# Reading a minibinder's interface with acyl-coenzyme A thioesterase 13

A histidine sits beside two small alanines on a helix of the target, offering a binder both a ring to lean on and partners for hydrogen bonds. The target is acyl-coenzyme A thioesterase 13 from Petrosaviidae, and the design facing it is a 76-residue minibinder. All structures and binding effects here are computed predictions, not laboratory measurements.

Target sequence: MEMEKAREALMVEEEASELVSRLDVRPHRAGRDASFYEGFALRGIRVDHIQPGLLTCSFKVPPRLTDSSGNLSPGAIANLVDEVGSAALHADGHHMKVSVDMSISYMSTAKVEDELEIISRVLGHKGGYSGTYVLLSNKTTGQIVAEGRHSLFGKLKSKI

Starting binder: MKQLLRVELPNGTILQVFEDGDNIIIRLSTKSGKILDELFFSKEDYSEEIEEIKNLGPGEALLFYVSFRKYKGVSR

The predicted pose of the binder on its target:
Amino acid sequence: MEMEKAREALMVEEEASELVSRLDVRPHRAGRDASFYEGFALRGIRVDHIQPGLLTCSFKVPPRLTDSSGNLSPGAIANLVDEVGSAALHADGHHMKVSVDMSISYMSTAKVEDELEIISRVLGHKGGYSGTYVLLSNKTTGQIVAEGRHSLFGKLKSKI
Amino acid sequence: MKQLLRVELPNGTILQVFEDGDNIIIRLSTKSGKILDELFFSKEDYSEEIEEIKNLGPGEALLFYVSFRKYKGVSR
Repeated sequence: MEMEKAREALMVEEEASELVSRLDVRPHRAGRDASFYEGFALRGIRVDHIQPGLLTCSFKVPPRLTDSSGNLSPGAIANLVDEVGSAALHADGHHMKVSVDMSISYMSTAKVEDELEIISRVLGHKGGYSGTYVLLSNKTTGQIVAEGRHSLFGKLKSKI
Repeated sequence: MKQLLRVELPNGTILQVFEDGDNIIIRLSTKSGKILDELFFSKEDYSEEIEEIKNLGPGEALLFYVSFRKYKGVSR
């Protein structure tokens, strides 16, 4: 067994370890603070177009949302589906609703610094339920990165 | 109370953000002035975000509001 290779594979870079130990993430206070999780995922997003029930966004993949291979994590994609879909619902004149179902298909990867197009639209409403659809595409290659269906529930026919 | 942001959303509502004493206030209202929602958070805890808020366009402001509202809870 080559102990040197095993040792190297298990080593954490001292500089990287020290940076993580100094991270200062504010404690979240429910009901008072913005969501760290959703806010962390959304920082850097730009909205290119907004109308009732439709948002088109641009998002450059930041290093903080990628895994060790530089791929945008599925969890970050799920957060984008949640937030951008919810925003489309609100733009459609509805109060915010609670997420009750989310289905995401991951079709290709996105790398750090890739520019994504994120399109979110309201599919419709039935009673207190609303359906949204979010599509993430790589702007450079045109490939679909992921798509998500997102159902939300709130007060029946709740409108602003 | 100092207004940091005022945008009209496509649904016809007005989204405003105010700095008031030690608080930041996010207010959603109708064009006629009826307050639909207000969220309060500590200015001390969000001082860095204040500069970002001033530069938000309507879409980014909507995303900012959505983020905060999800953690205050939604009406059922």

That histidine is target His90. Target residues are always identified as such, and all others belong to the binder. Each variant makes two swaps in the running best, initially the starting binder, so its outcome belongs to the pair.

## The second helix and its flanks

Problem: Is Val66Phe with Tyr71Arg harmful or helpful to the complex?

Solution: Harmful, by prediction. In the second helix, Val66 rests against target Ser86, Ala87 and Met96, while Tyr71 touches target His28 and Ser35 and hydrogen-bonds to target Glu38. The variant has no reliable pose, so crowding by the larger phenylalanine is only a possibility.

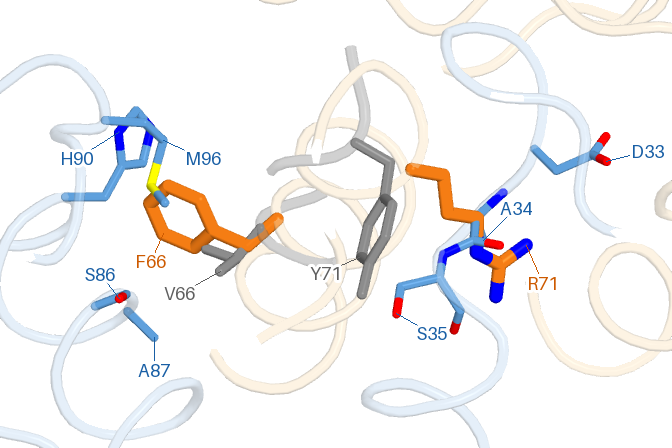
Val66Phe and Tyr71Arg on the earlier pose near target Ser35, Ser86 and Met96, with old side chains gray, new ones orange and target residues blue. In every panel, a dashed line is a polar contact in that particular model; the discussion ignores those that don't recur across predictions.

Problem: Are Glu49Gln and Leu62Phe tolerated without loss of affinity?

Solution: No, predicted affinity falls. Glu49, in the first helix, forms salt bridges with target Arg26 and Arg43. Leu62, in the second, nestles among target Ile50, Ala87, His90 and Ala91. The new placement is uncertain, but glutamine gives up the charge, and phenylalanine may be too bulky.

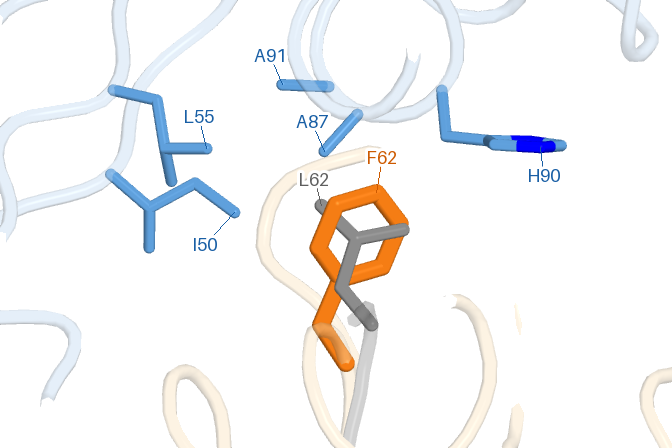
Leu62Phe among target Ile50, Leu55, Ala87, His90 and Ala91.

Problem: What do Tyr46Phe and Tyr71Ile do to the strength of the complex?

Solution: They are predicted to weaken it. Loop residue Tyr46 hydrogen-bonds to the backbone of target Ala34, and Tyr71 to target Glu38. Both swaps remove a hydroxyl, but without a dependable pose it is unclear whether either bond matters.

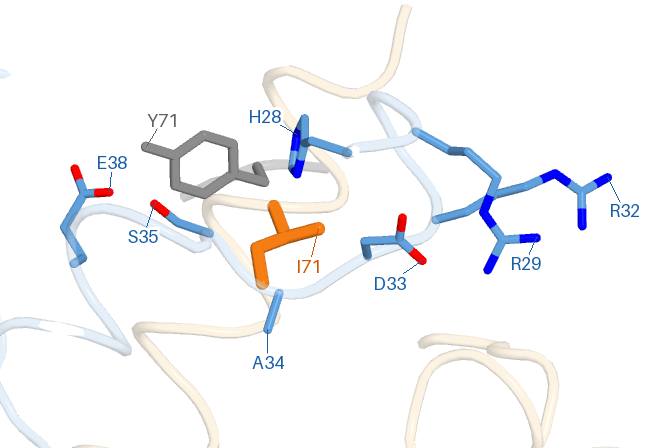
Tyr71Ile on the earlier pose near target His28, Ser35 and Glu38.

Problem: Briefly, how do Tyr65Ser and Phe68Tyr affect binding?

Solution: They impair predicted binding. From the second helix, Tyr65 leans on target His90, and Phe68 on target Asp33 and Ala34. Serine may leave the histidine uncovered, and the added hydroxyl at 68 may lack room, though the new geometry is unresolved.

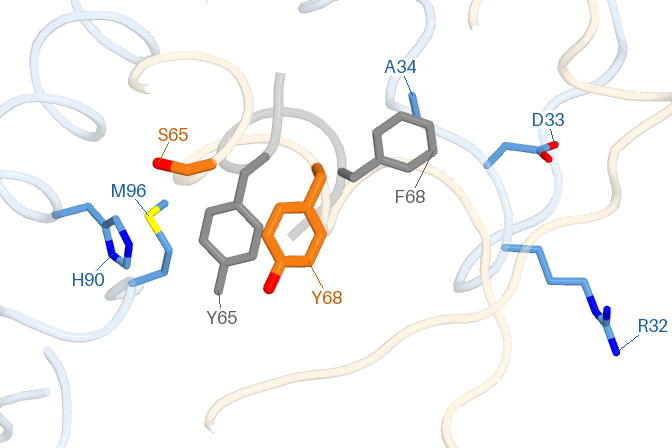
Tyr65Ser and Phe68Tyr on the earlier pose near target Asp33, Ala34 and His90.

## The early loop and the start of the second helix

Problem: Is the variant with Asn11His and Gly59Ile a stronger binder than the running best?

Solution: No, it is modelled as weaker. Asn11 reaches from a loop to hydrogen-bond with the backbone of target His90, while Gly59, in the second helix, grazes target Val47 and Ile50. No clear pose emerges; histidine may miss the bond, or isoleucine may not fit where glycine does.

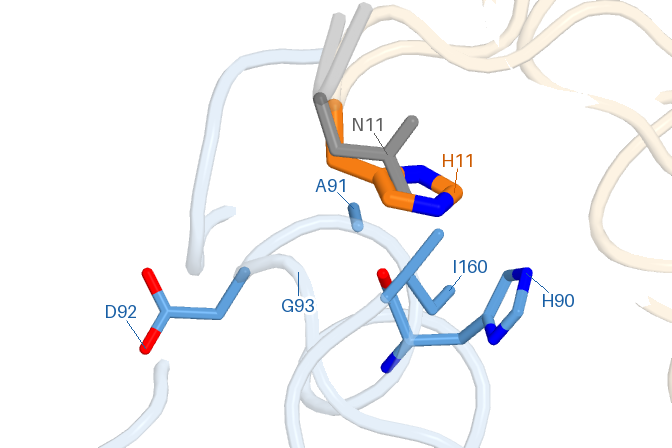
Asn11His on the earlier pose near target His90, Ala91 and Asp92.

Problem: Would ordering Pro10Ile with Gly59Ile give me a better binder than I have now?

Solution: No, expect a worse one. Pro10 lies against target Ile50, Gln51 and Pro52, and its rigid ring may shape the binder's loop. The variant's contacts are uncertain. Gly59Ile, shared with the previous variant, is a suspect but is not tested alone.

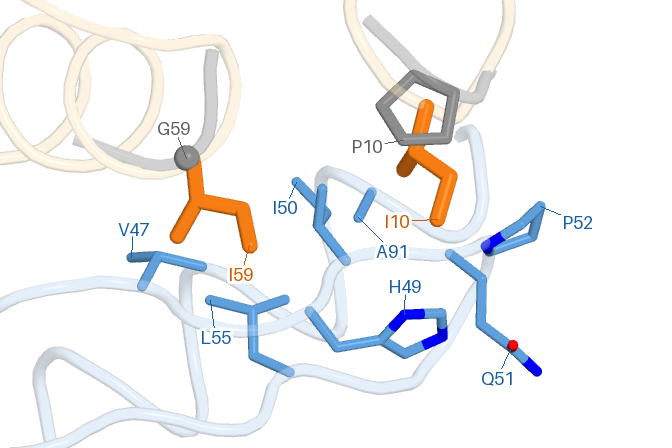
Pro10Ile and Gly59Ile on the earlier pose near target Val47, Ile50, Gln51 and Pro52.

## Along the second helix and nearby loops

Problem: Do Val66Glu and Tyr71Arg help or harm the complex?

Solution: They harm the modelled complex. Glutamate puts a charge where valine meets target Ala87 and Met96, and burying charge against nonpolar groups is usually costly. With no trustworthy pose, the recurring Tyr71Arg could equally be responsible.

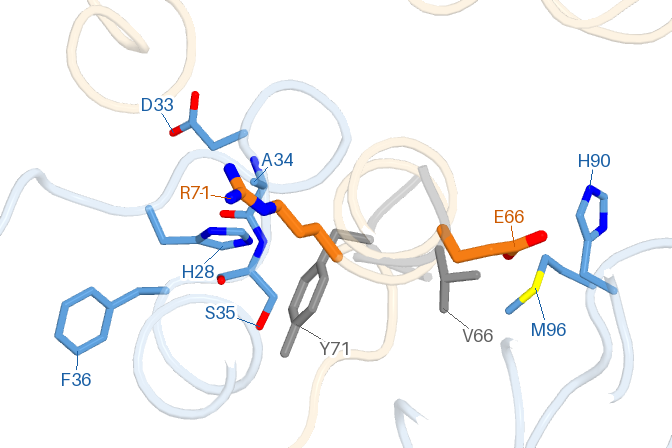
Val66Glu and Tyr71Arg on the earlier pose near target His28, Ser35, His90 and Met96.

Problem: Can the binder take Leu56Met and Phe68Met without losing affinity?

Solution: Yes, and predicted affinity even improves, making this the running best. Loop position 56 has no lasting target contact before or after, and Met68 gives up phenylalanine's contacts with target Asp33 and Ala34. Tyr71 also stops packing against target Glu38.

However, Leu62 now reaches target Leu55, Val66 touches target Glu83, and Ser67 hydrogen-bonds to that glutamate. A flexible methionine in place of a rigid ring may let the helix settle more snugly.

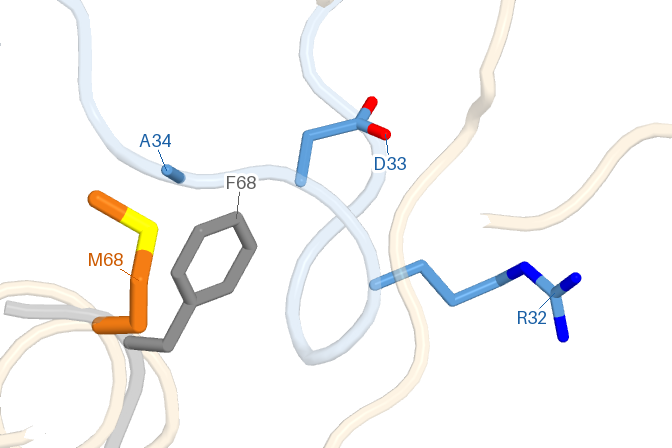
Phe68Met near target Arg32, Asp33 and Ala34.

Problem: What happens to the strength of the complex with Pro10Ser and Asp45Trp?

Solution: Its computed strength drops sharply. In the running best, Pro10 touches target Ile50, while loop residue Asp45 has no steady partner. The variant cannot be placed reliably. Serine may loosen its loop, and tryptophan may be hard to accommodate.

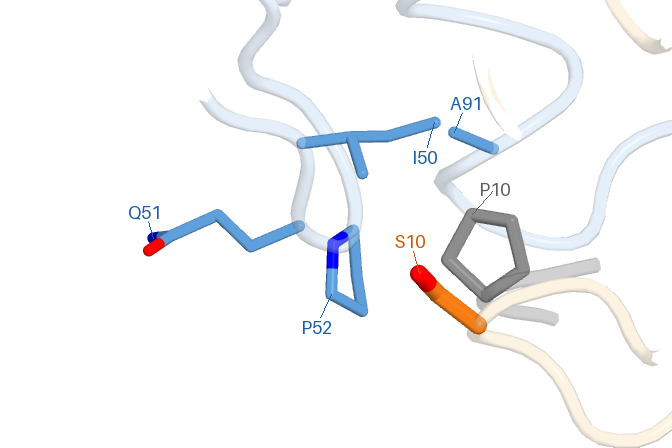
Pro10Ser on the earlier pose near target Ile50, Gln51 and Pro52.

Problem: In short, what do Arg69Gln and Lys70Gly mean for binding?

Solution: A large predicted loss. Both original residues touch target Met96, and Lys70 also forms a salt bridge with target Asp82 and a hydrogen bond with target Ser86. The new pose is uncertain, but glycine has no side chain to make those bonds and tends to destabilize helices.

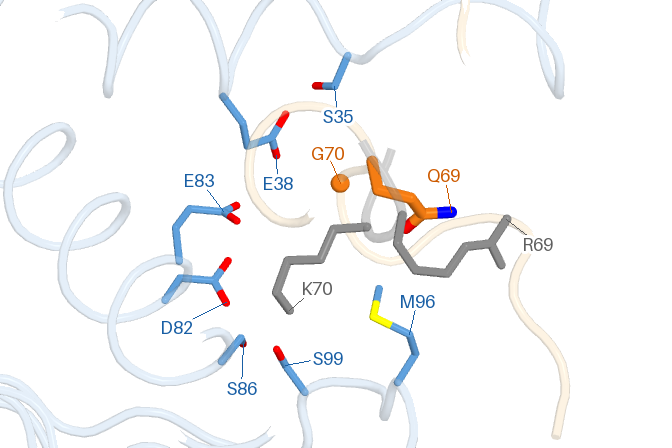
Arg69Gln and Lys70Gly near target Asp82, Glu83, Ser86 and Met96.

## Around target His90

Problem: Does the variant with Thr13Glu and Arg76Val bind more strongly than the running best?

Solution: Yes, it is predicted to be stronger, and both swaps carry forward. On the second strand, Thr13 touches target Ile160, whereas Glu13 hydrogen-bonds to target His90 and His95. At the binder's tail, Arg76 rests on target Phe153, whereas Val76 only brushes target Lys155.

Leu28 also gains contact with target His90, and Leu62 trades target Ile50 and Leu55 for target Ala91. A carboxylate accepting bonds from both histidines is a plausible source of the gain, though the tail may contribute.

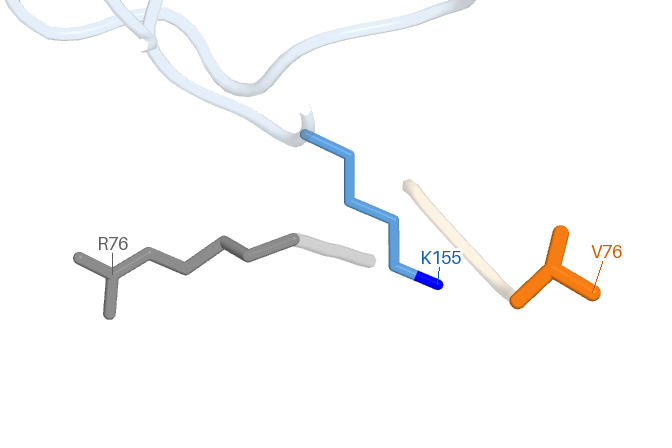
Arg76Val near target Lys155, with the old binder laid onto the new pose.

Problem: Would I get a better binder by ordering Leu36Val with Val66Asn?

Solution: No, the prediction is a far worse one. Leu36, on the fourth strand, only skims target His95, but Val66 sits against target Glu83, Ser86, Ala87 and Met96. No firm pose results. Phenylalanine, glutamate and asparagine at 66 all appear in losing pairs, suggesting a preference for a small nonpolar side chain.

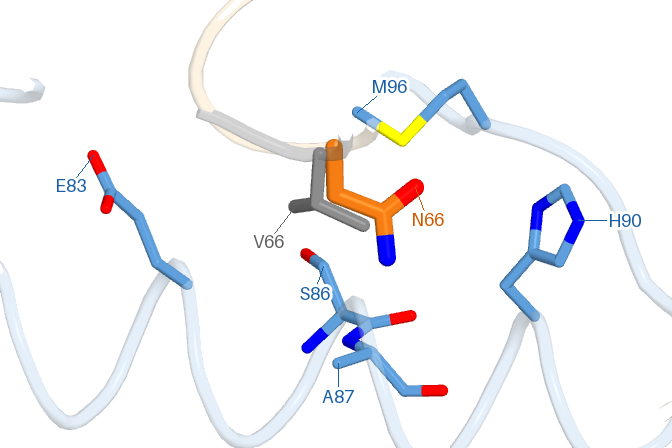
Val66Asn on the earlier pose near target Glu83, Ser86, Ala87 and Met96.

Problem: Are Leu62Phe and Leu63Phe helpful or harmful to the complex?

Solution: Very harmful, as computed. Leu62 meets target Ala87, His90 and Ala91, while Leu63 fills a hydrophobic patch of target Ile45, Val47, Leu55, Val84 and Ala87. Phenylalanine is hydrophobic too, so size and shape are the likelier problem, although no reliable pose confirms this.

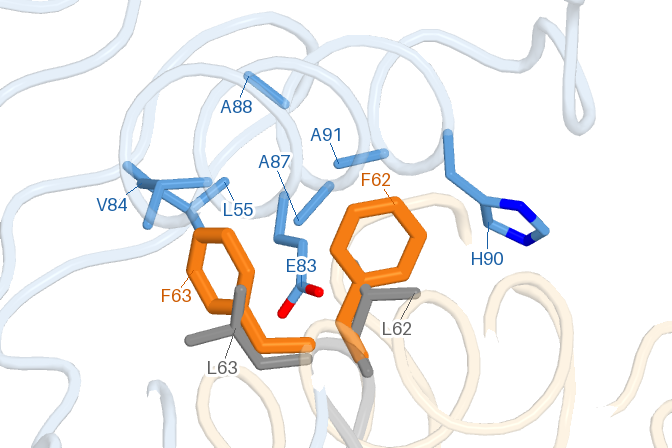
Leu62Phe and Leu63Phe on the earlier pose near target Leu55, Val84, Ala87 and Ala91.

Problem: Is affinity preserved with Asn11Leu and Phe41Ile?

Solution: No, modelled affinity declines. Leu11 touches target Pro52 and Asp92 but loses asparagine's bond to the backbone of target His90. Position 41, on the fourth strand, keeps its contact with target Ala34.

The binder shifts, gaining a hydrogen bond from Ser42 to target Arg26 but losing the salt bridge from Glu52 to target Arg43 and the contact of Leu28 with target His90. The losses seem to outweigh the gains.

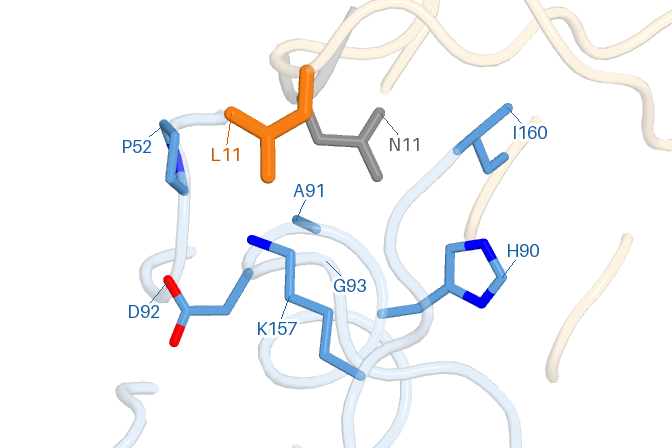
Asn11Leu near target Pro52, His90 and Asp92.

## The fourth strand, its loop and the end of the second helix

Problem: How does the strength of the complex respond to Asp45Met and Arg69Phe?

Solution: It falls steeply in the prediction. Asp45 now lies against target Arg26 and near the like charge of target Asp33, while Arg69 touches target Met96. Removing a repulsion might seem useful, so these contacts do not readily explain the loss, and the variant gives no clear pose.

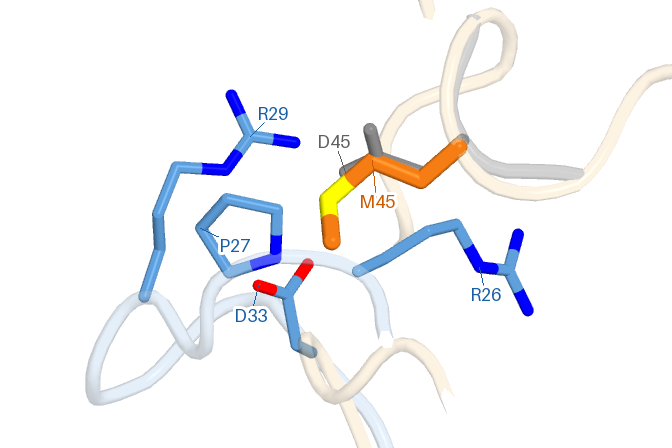
Asp45Met on the earlier pose near target Arg26, Arg29 and Asp33.

Problem: Briefly, what is the effect of Phe41Gln and Lys70Thr on binding?

Solution: They greatly impair predicted binding. Gln41 still touches target Ala34, but Thr70 loses lysine's bonds to target Asp82 and Ser86 and merely grazes target His28 and Ser35. The binder shifts, parting Tyr65 from target His90 and Glu52 from target Arg43. Both variants lacking Lys70 fare badly, suggesting that its reach and charge matter.

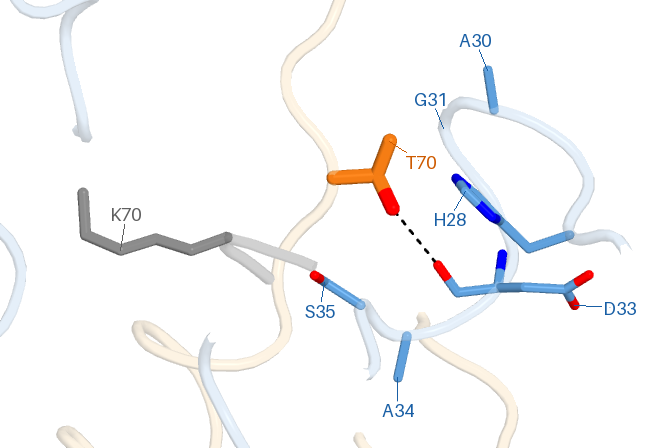
Lys70Thr near target His28 and Ser35, with the old binder laid onto the new pose.

Problem: Is the variant with Ser42Arg and Tyr71Leu a stronger binder than the running best?

Solution: Yes, far stronger by prediction, and it becomes the running best. On the fourth strand, Ser42 hydrogen-bonds to target Arg29, whereas Arg42 only brushes target Asp33 and Phe36. Tyr71, by now resting on target Ala34, becomes a leucine that just reaches target Gly39.

These light contacts do not explain so large a gain. Elsewhere, Glu52 gains a hydrogen bond to target Tyr37 and Phe41 leaves target Ala34, so the pair may let this stretch of the target sit differently against the binder.

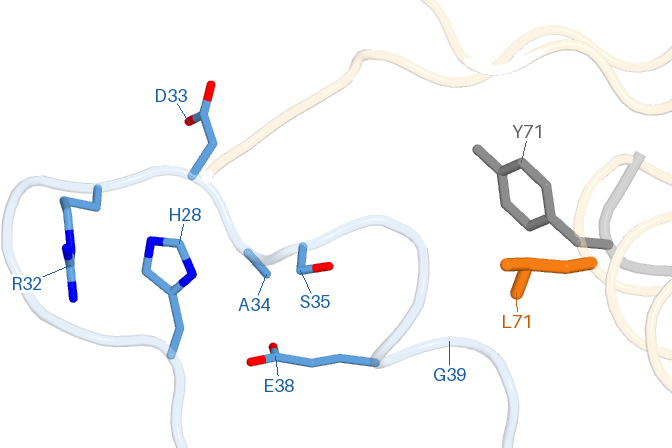
Tyr71Leu near target Ala34, Ser35, Glu38 and Gly39.

## The whole interface

The best design overall carries Thr13Glu, Ser42Arg, Leu56Met, Phe68Met, Tyr71Leu and Arg76Val. It is predicted to bind far better than the start, with a confidently modelled interface.

Final binder: MKQLLRVELPNGEILQVFEDGDNIIIRLSTKSGKILDELFFRKEDYSEEIEEIKNMGPGEALLFYVSMRKLKGVSV

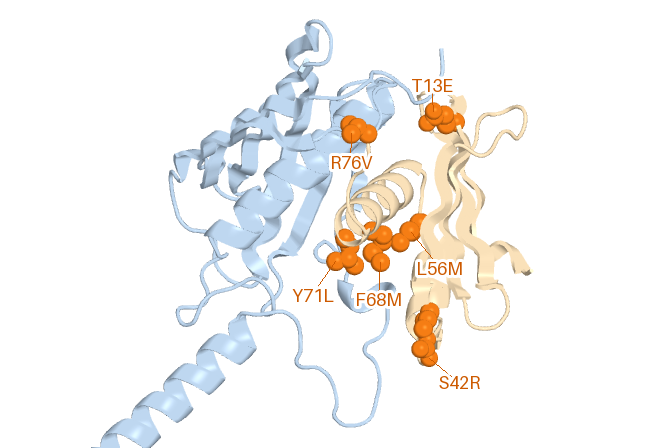
The final complex, with the target pale blue, the binder pale orange and side chains that differ from the start as orange spheres.

The predictions favor an interface carried by the second helix. That means leucines at 62 and 63 on the nonpolar surface around target Ala87, a compact valine at 66, and a long, positive lysine at 70 for target Asp82 and Ser86. Around target His90, they favor hydrogen-bonding Asn11 and Glu13 and the ring of Tyr65, with Pro10 nearby on target Ile50.

In the final model, target Phe36, Tyr37 and Phe40 meet a hydrophobic group that includes Ile53, Met56, Phe64 and Met68, while acidic Glu49 and Glu52 pair with target Arg43. Methionine at 68 and leucine at 71 belong to favored pairs, but isoleucine and arginine at 71 appear in losing ones, so simply removing a ring is no general rule.

Bearing in mind that every swap is judged with a partner, the predictions advise against aromatic bulk at 62, 63 or 66, polar side chains at 66, isoleucine at 59, and replacing Pro10, Asn11, Arg69 or Lys70.